Interviewer: What surface does this minibinder cover on the ATP-dependent Clp protease proteolytic subunit of Pinus contorta?

The target sequence is: MPVGVPKVPFRAPGDEDATWVDLYNRLYRERLLFLAQDINNEIANQLMGLMVYLSAEDANKEIFSFINCPGGSVIPGVGLYRMMQAIVPDVNTICMGVAASMGSFILIGGEMPKRIALPHARVMIHQPASSYYDGSAADFHNESKHVTLVREYITECYIERTGQPEEVIQRDLNRDVFMSATEAQAYGIVDVVAEDPLIFNRFLK

The 64-residue starting binder is: DRAIEEGFETLSVFISMLIYKLEDKDDLRETKEIFLKIIDKDFPEYKNDPITKRILKALEKKIN

Here is the predicted structure of the unmutated complex.
Amino acid sequence: MPVGVPKVPFRAPGDEDATWVDLYNRLYRERLLFLAQDINNEIANQLMGLMVYLSAEDANKEIFSFINCPGGSVIPGVGLYRMMQAIVPDVNTICMGVAASMGSFILIGGEMPKRIALPHARVMIHQPASSYYDGSAADFHNESKHVTLVREYITECYIERTGQPEEVIQRDLNRDVFMSATEAQAYGIVDVVAEDPLIFNRFLK
Amino acid sequence: DRAIEEGFETLSVFISMLIYKLEDKDDLRETKEIFLKIIDKDFPEYKNDPITKRILKALEKKIN
Repeated sequence: MPVGVPKVPFRAPGDEDATWVDLYNRLYRERLLFLAQDINNEIANQLMGLMVYLSAEDANKEIFSFINCPGGSVIPGVGLYRMMQAIVPDVNTICMGVAASMGSFILIGGEMPKRIALPHARVMIHQPASSYYDGSAADFHNESKHVTLVREYITECYIERTGQPEEVIQRDLNRDVFMSATEAQAYGIVDVVAEDPLIFNRFLK
Repeated sequence: DRAIEEGFETLSVFISMLIYKLEDKDDLRETKEIFLKIIDKDFPEYKNDPITKRILKALEKKIN
């Protein structure tokens, strides 16, 4: 499985370009984490491992998760979300570019009022389809029940984390709802729209 | 194009976060080396960009 790193314009990690690996390791030591790819088991496990480590290192220091994520696998995404809720440190979530589908689910999971979007960020909420099953009728039956339970959990999280009425969340998760950073703030997905990287750094302090 | 510009902006944000948070001068020197290597390899057209110069100046100030 490929290791998760930011994509374009960056070179792929594990190549001869150890400099980007060094940059990410330096950032991790400062409690700055990055979800900058589709969510899969590998990146979710890596981020959860970093969160556990950082929590054990110092439970009183907050963690910052930067998001540029078009979506990904549902079960790994739910696992990461639950880890964010389980650890003691506050997890700030910052949407740098795109937070779509499961990416927006991780974004809402940040500690209130520490969910942030950059001004050019784009947010999309959408309930994952039944992309993780294709078996026989019996397999379909079991997968359908599991999908239903996960869909209900995700819906409940969006209701709780945004403060929107259940019927609004149910409607919007059943279609592609695209938002600007300010629209996402008004919706309750983020709390702050940050405008300048230097101001953003001061704001993080 | 836009992809390269976005990558340079991302790098600039990451380095600025490290400049803000780091106090240890050896860590700051390491950060400067990482920044310059990435600029030379992936963003050579940005070597003389005003943001690059401002970042290097900020690093130099904290190192010295």

Designer: It covers a hydrophobic patch with charged edges. Binder helix 1 lies across the target's Leu27, Leu32, Phe34, Phe66 and Phe200, while helix 2 meets the target's Thr19, Trp20 and Arg26. Every structure and effect here comes from a model's prediction of the interface, not from measurement.

Interviewer: What happens with the first candidate, Gly7Ala+Asp42Val?

Designer: Predicted affinity is far lower. In the starting binder, Gly7 grazes target Phe10, and Asp42 hydrogen-bonds to target Trp20. Valine's side chain cannot make that bond, but this candidate has no reliable placement, so the cause is uncertain.

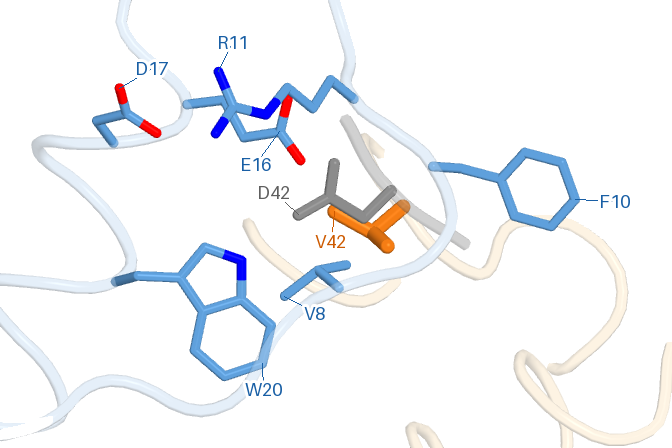
Asp42Val near target Asp17 and Trp20, with the old side chain gray, the new one orange and target residues blue. Only one of the repeated predictions is pictured each time, with dashes for its possible hydrogen bonds; the discussion ignores those that don't recur across predictions.

Interviewer: And Phe14Leu, in helix 1?

Designer: It is predicted to stabilize the complex slightly and becomes the current lead. Phenylalanine touches target Tyr24, Leu27, Phe34 and Met96, whereas leucine touches Leu27 and Phe66. Nearby binder residues gain contacts with target Leu118, His120 and Pro197, which may compensate for the smaller side chain.

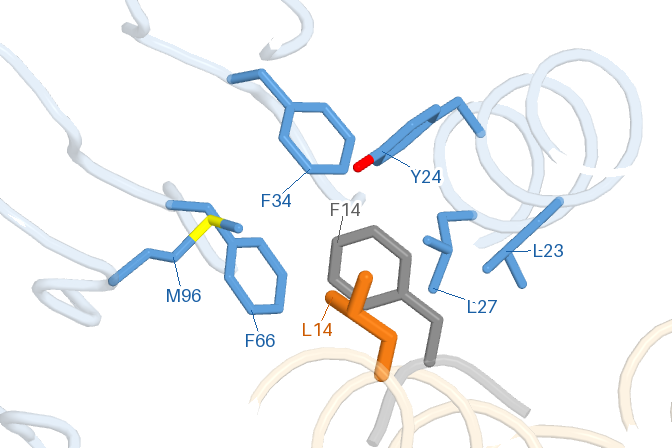
Phe14Leu among target Leu27, Phe34 and Phe66.

Interviewer: Building on that, what does Arg54His do in helix 3?

Designer: It lowers predicted affinity. Histidine keeps the contact with target Leu198 and hydrogen-bonds to Asn201, but arginine's salt bridge to target Asp196 disappears and the binder shifts. The charge pair seems the more valuable interaction.

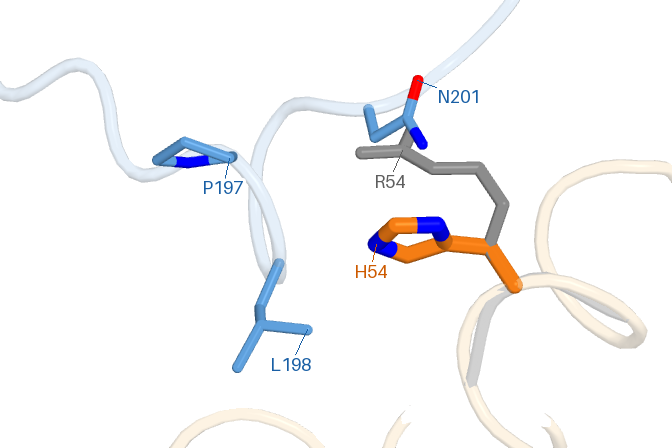
Arg54His near target Leu198 and Asn201, with the old binder overlaid on the new pose.

Interviewer: What about Tyr20Met+Asp27Glu?

Designer: The pair is predicted to destabilize the complex greatly. Methionine loses tyrosine's hydrogen bond to target Glu62 and its packing against Phe203. Binder Glu27 keeps the salt bridge to target Arg26 but approaches the target's negative Glu30. The binder moves, and either swap could be responsible.

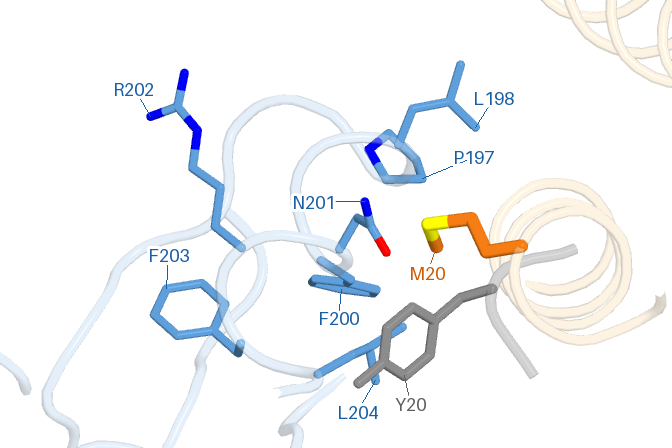
Tyr20Met beside target Leu198, Phe200 and Phe203.

Interviewer: How does Glu6Gln+Ala58Ile fare?

Designer: Predicted affinity falls below the current lead's. Glutamine rests against target His120 as glutamate does, and isoleucine adds a contact with target Leu198. Binder Met17 loses target Leu32, but the contacts offer no clear explanation.

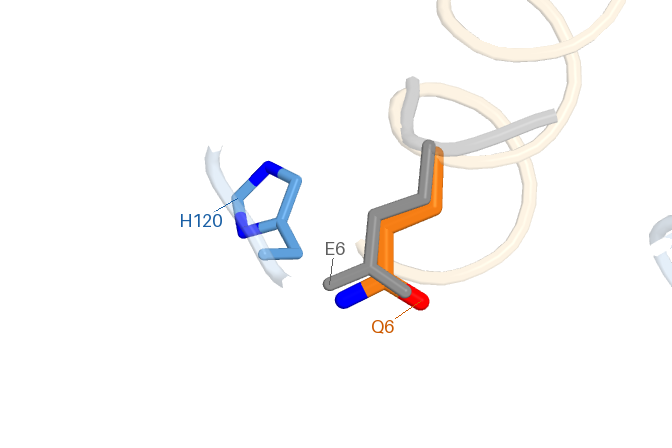
Glu6Gln beside target His120.

Interviewer: And Asp27Trp, in helix 2?

Designer: This swap is predicted to destabilize the complex. Tryptophan lies against target Arg26 and Arg29 but cannot replace aspartate's salt bridge to Arg26. That positive edge appears to suit an acid better than a large ring.

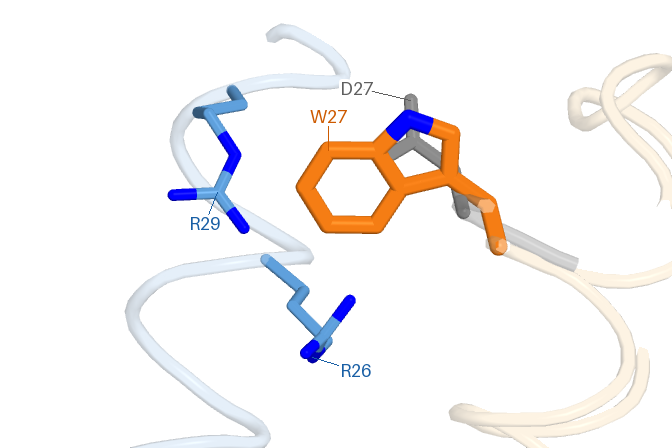
Asp27Trp beside target Arg26 and Arg29.

Interviewer: Further along that helix, what about Lys41Gln?

Designer: Predicted affinity is lower. A salt bridge to target Asp17 becomes a hydrogen bond, and the binder repositions, losing helix 1 contacts with target Leu118, His120 and Pro197. How much the charge itself matters is unclear.

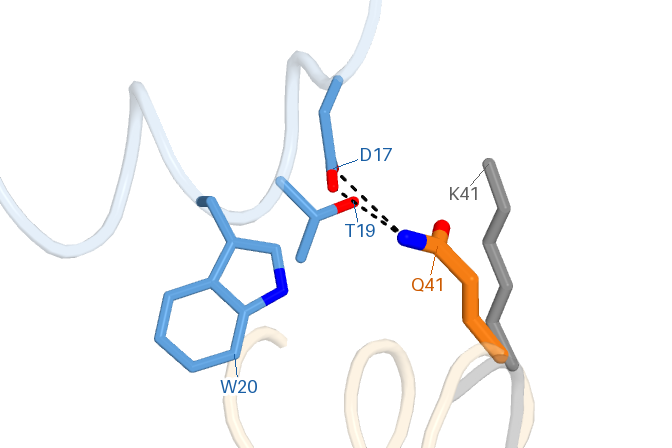
Lys41Gln near target Asp17, with the old binder overlaid on the new pose.

Interviewer: What comes of Ala3Glu+Leu14Phe?

Designer: Predicted affinity is about the same, so the current lead stays. Glutamate hydrogen-bonds to the backbone of target Arg11, and phenylalanine reaches more of the hydrophobic patch, while binder Met17 loses target Leu32. Broader contact brings no net gain here.

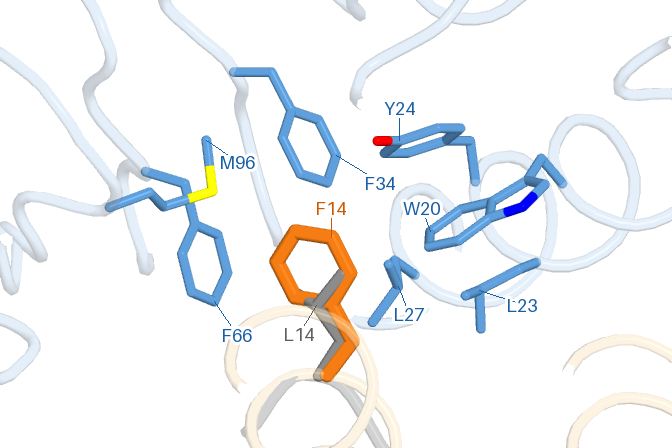
Leu14Phe among target Trp20, Tyr24, Phe34 and Met96.

Interviewer: And Lys37Tyr+Phe43Leu?

Designer: Together they lower predicted affinity. Tyrosine sits against target Thr19, which lysine only brushes, while binder loop residue 43 trades target Trp20 for Phe10. Losing aromatic packing on Trp20 may be the cost, though the swaps aren't separated.

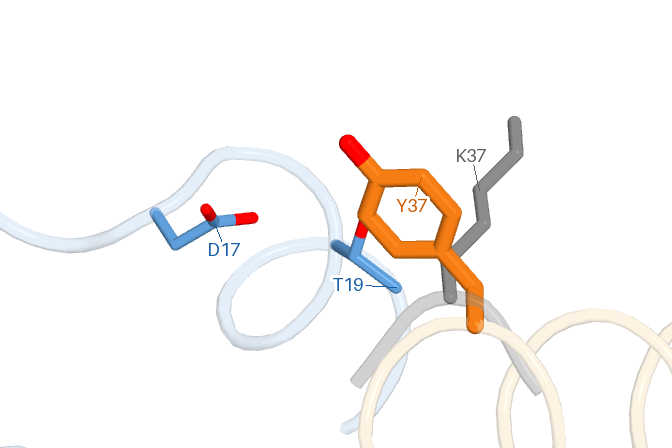
Lys37Tyr near target Asp17 and Thr19.

Interviewer: What does Ile38Ser do?

Designer: It is predicted to destabilize the complex severely. Isoleucine nestles against target Thr19, Trp20 and Leu23, whereas small, polar serine hardly reaches the first two. Helix 2 probably needs hydrophobic bulk here.

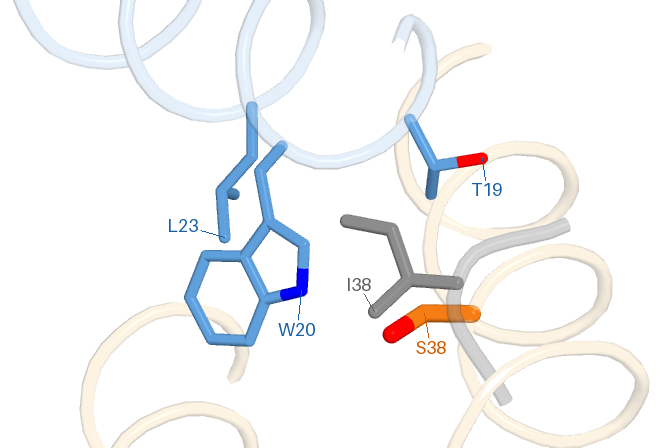
Ile38Ser facing target Thr19, Trp20 and Leu23.

Interviewer: How about Ile4Glu+Lys41Glu?

Designer: Predicted affinity is essentially unchanged, and neither swap is kept. Binder residue 4 loses target Phe10, and residue 41 now sets a like charge beside target Asp17. The binder shifts and gains packing on target Phe34, perhaps compensating. The Asp17 salt bridge therefore looks dispensable in this pose.

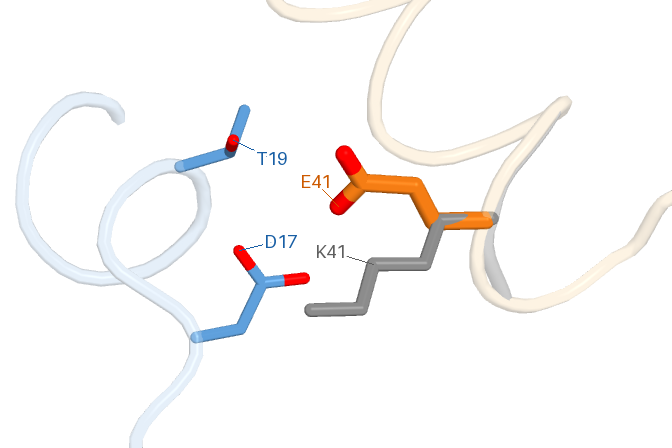
Lys41Glu near target Asp17, with the old binder overlaid on the new pose.

Interviewer: And Ala3Glu+Leu14Gly?

Designer: This candidate roughly ties the current lead in predicted affinity and doesn't replace it. Glycine gives up leucine's packing on target Leu27 and Phe66. In the shifted pose, binder Glu3 pairs with target Arg11 and binder Thr10 reaches target Phe34, possibly offsetting that loss.

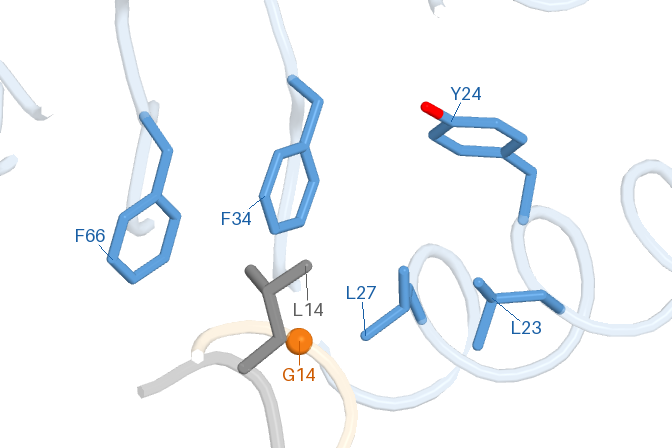
Leu14Gly near target Leu27, Phe34 and Phe66.

Interviewer: What happens with Met17Phe+Asp42Gln?

Designer: Predicted affinity is higher, making this the current lead. Phenylalanine keeps methionine's contacts with target Leu32, Phe64 and Phe200, drops Phe66, and adds Leu27 and Glu30. Glutamine keeps the hydrogen bond to target Trp20, removes the like charge near Asp17 and adds a backbone hydrogen bond with Arg11. Either fuller packing or reduced repulsion could explain the gain.

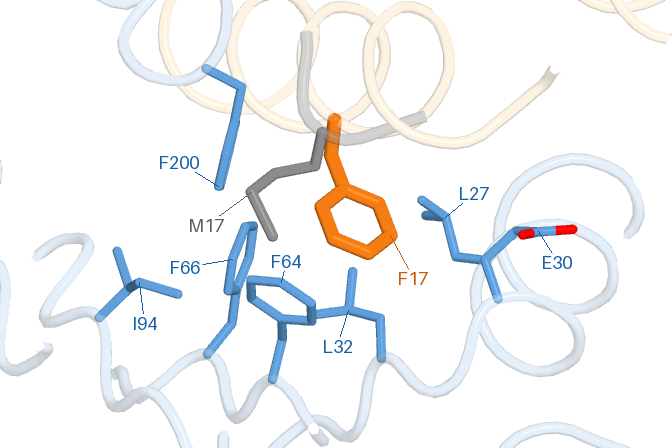
Met17Phe among target Leu27, Leu32, Phe64 and Phe200.

Interviewer: From there, what about Glu9Met+Gln42His?

Designer: Predicted affinity holds about level, so the current lead stands. Methionine retains target Pro197 but loses Leu118. Histidine preserves glutamine's hydrogen bonds with target Arg11 and Trp20 and adds one to Asp17, suggesting it can fill a similar polar role.

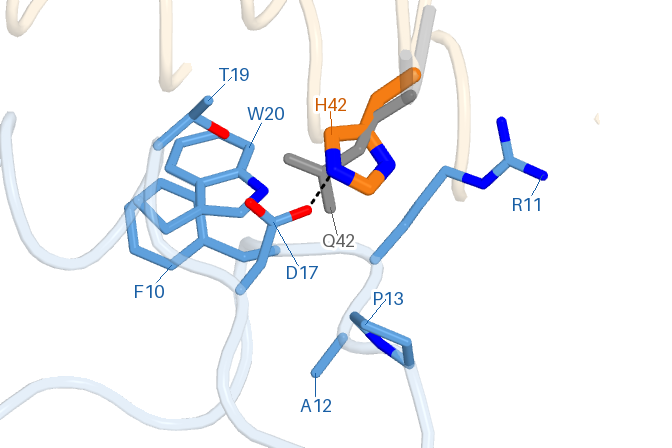
Gln42His near target Arg11, Asp17 and Trp20.

Interviewer: And Leu14Phe+Lys37Glu?

Designer: Predicted affinity is much lower. Phenylalanine gains target Pro9 and Met96 but loses Leu23, while glutamate loses lysine's faint contacts with target Glu16 and Thr19. The binder shifts, taking its Leu11 off target Trp20 and its Val13 off target Phe66.

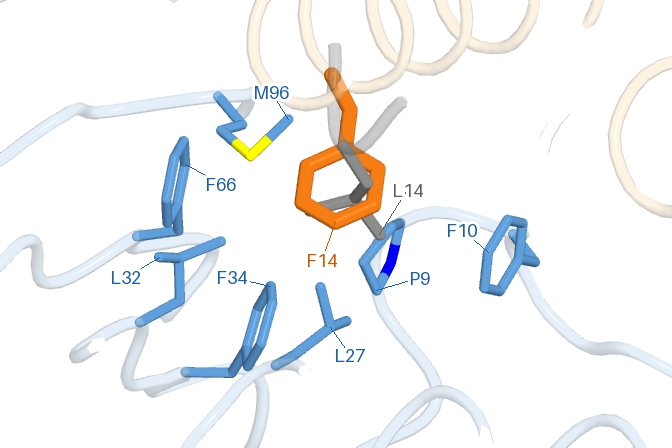
Leu14Phe among target Pro9, Phe34 and Met96.

Interviewer: What does Lys37Glu do alone?

Designer: It leaves predicted affinity about the same and isn't carried forward. Glutamate now hydrogen-bonds to target Thr19, which lysine only skims. The previous drop therefore probably comes from Leu14Phe in this background, or from the combination.

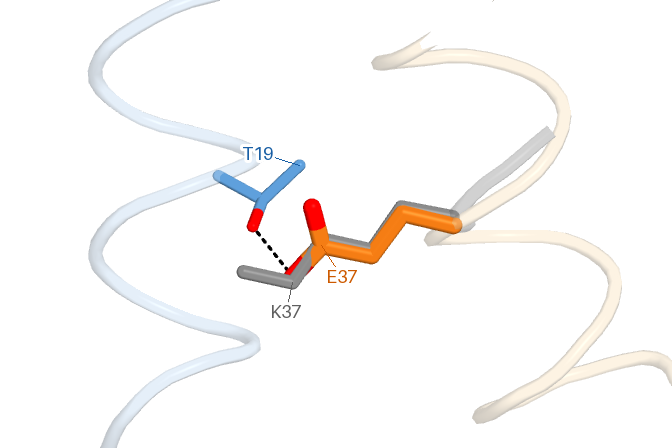
Lys37Glu beside target Thr19.

Interviewer: How does Ser16Trp+Gln42Glu fare?

Designer: It is predicted to destabilize the complex. Tryptophan gives up serine's contact with target Leu198 and scarcely reaches Phe200. Glutamate keeps the hydrogen bond to target Trp20 but loses Arg11 and puts negative charge near Asp17. The pose changes, and neither swap can be singled out.

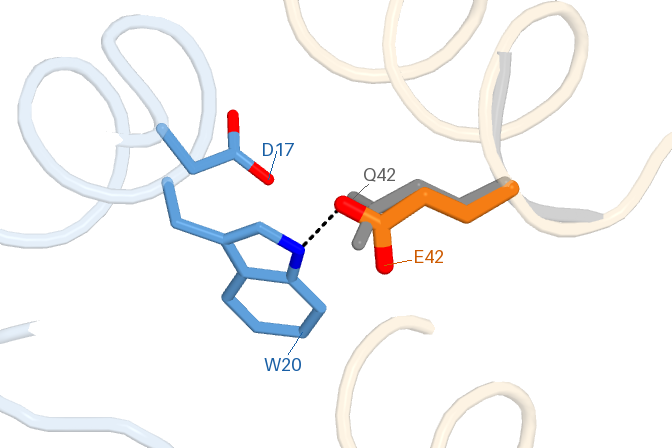
Gln42Glu near target Asp17 and Trp20, with the old binder overlaid on the new pose.

Interviewer: What about Leu14Phe+Tyr20His?

Designer: Predicted affinity drops sharply. Phenylalanine again loses target Leu23 as the binder shifts. Histidine leaves tyrosine's aromatic partners, target Phe64, Phe200 and Phe203, for Asn201, Leu204 and Lys205. Both swaps may contribute.

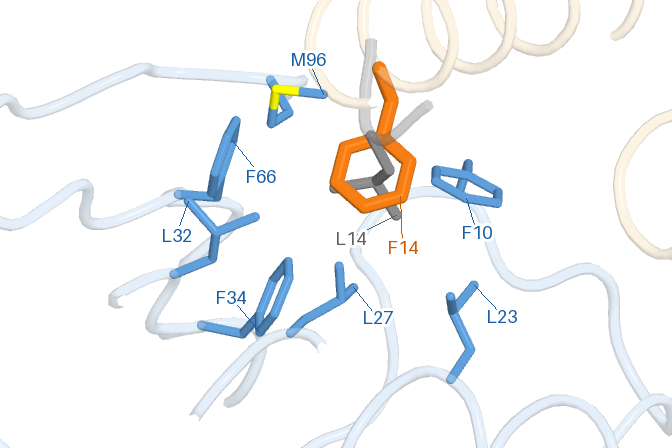
Leu14Phe among target Phe10, Leu27, Phe34 and Phe66.

Interviewer: And Leu14Tyr+Gln42Asp?

Designer: This candidate is predicted to stabilize the complex and becomes the current lead. Tyrosine keeps leucine's contacts with target Leu23, Leu27, Phe34 and Phe66 and adds Trp20, Tyr24 and Met96. Aspartate retains the hydrogen bond to target Trp20 despite nearby Asp17, which now pairs with binder Lys41. Tyrosine's wider packing is a plausible cause, though it isn't isolated.

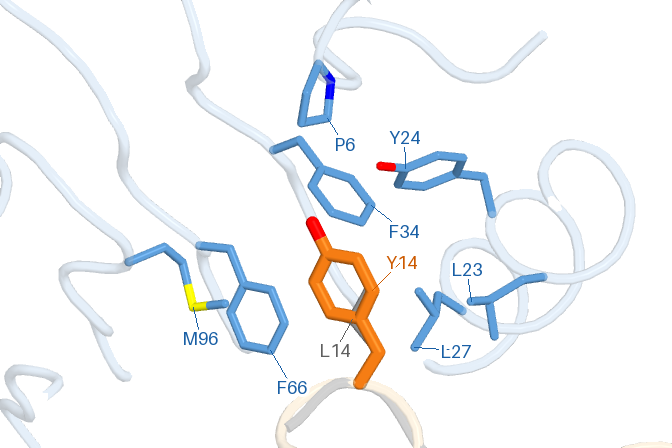
Leu14Tyr among target Leu23, Tyr24, Phe34 and Met96.

Interviewer: Which candidate is best overall?

Designer: That last one, with far higher predicted affinity than the start. Position 42 is back to aspartate, so the net change is Phe14Tyr+Met17Phe.

Its sequence is: DRAIEEGFETLSVYISFLIYKLEDKDDLRETKEIFLKIIDKDFPEYKNDPITKRILKALEKKIN

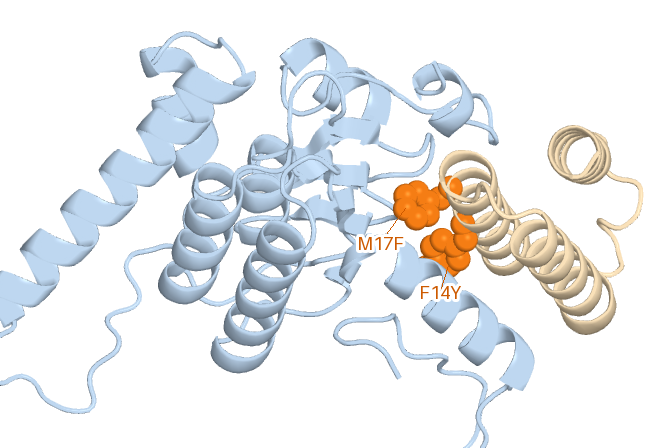
The final complex, target pale blue and binder pale orange, with the changed side chains Tyr14 and Phe17 as orange spheres.

Interviewer: So what does this target want from a binder?

Designer: The predictions favor an aromatic face on helix 1: Tyr14 against target Leu23, Tyr24 and Phe34, Phe17 against target Leu32 and Phe64, and Tyr20 against target Phe200 and Phe203, with a hydrogen bond to Glu62. Size alone doesn't explain binder position 14, since glycine is tolerated in one pairing and phenylalanine's showing varies with the surrounding sequence.

On helix 2, they favor hydrophobic Ile38 and a polar residue at 42 that can hydrogen-bond to target Trp20. At the edges, they favor binder Asp27 opposite target Arg26 and binder Arg54 opposite target Asp196. They argue against breaking those two salt bridges, putting a small polar residue at 38 or using glutamine at 41. Replacing Tyr20 also looks unfavorable, although that evidence comes only from paired swaps.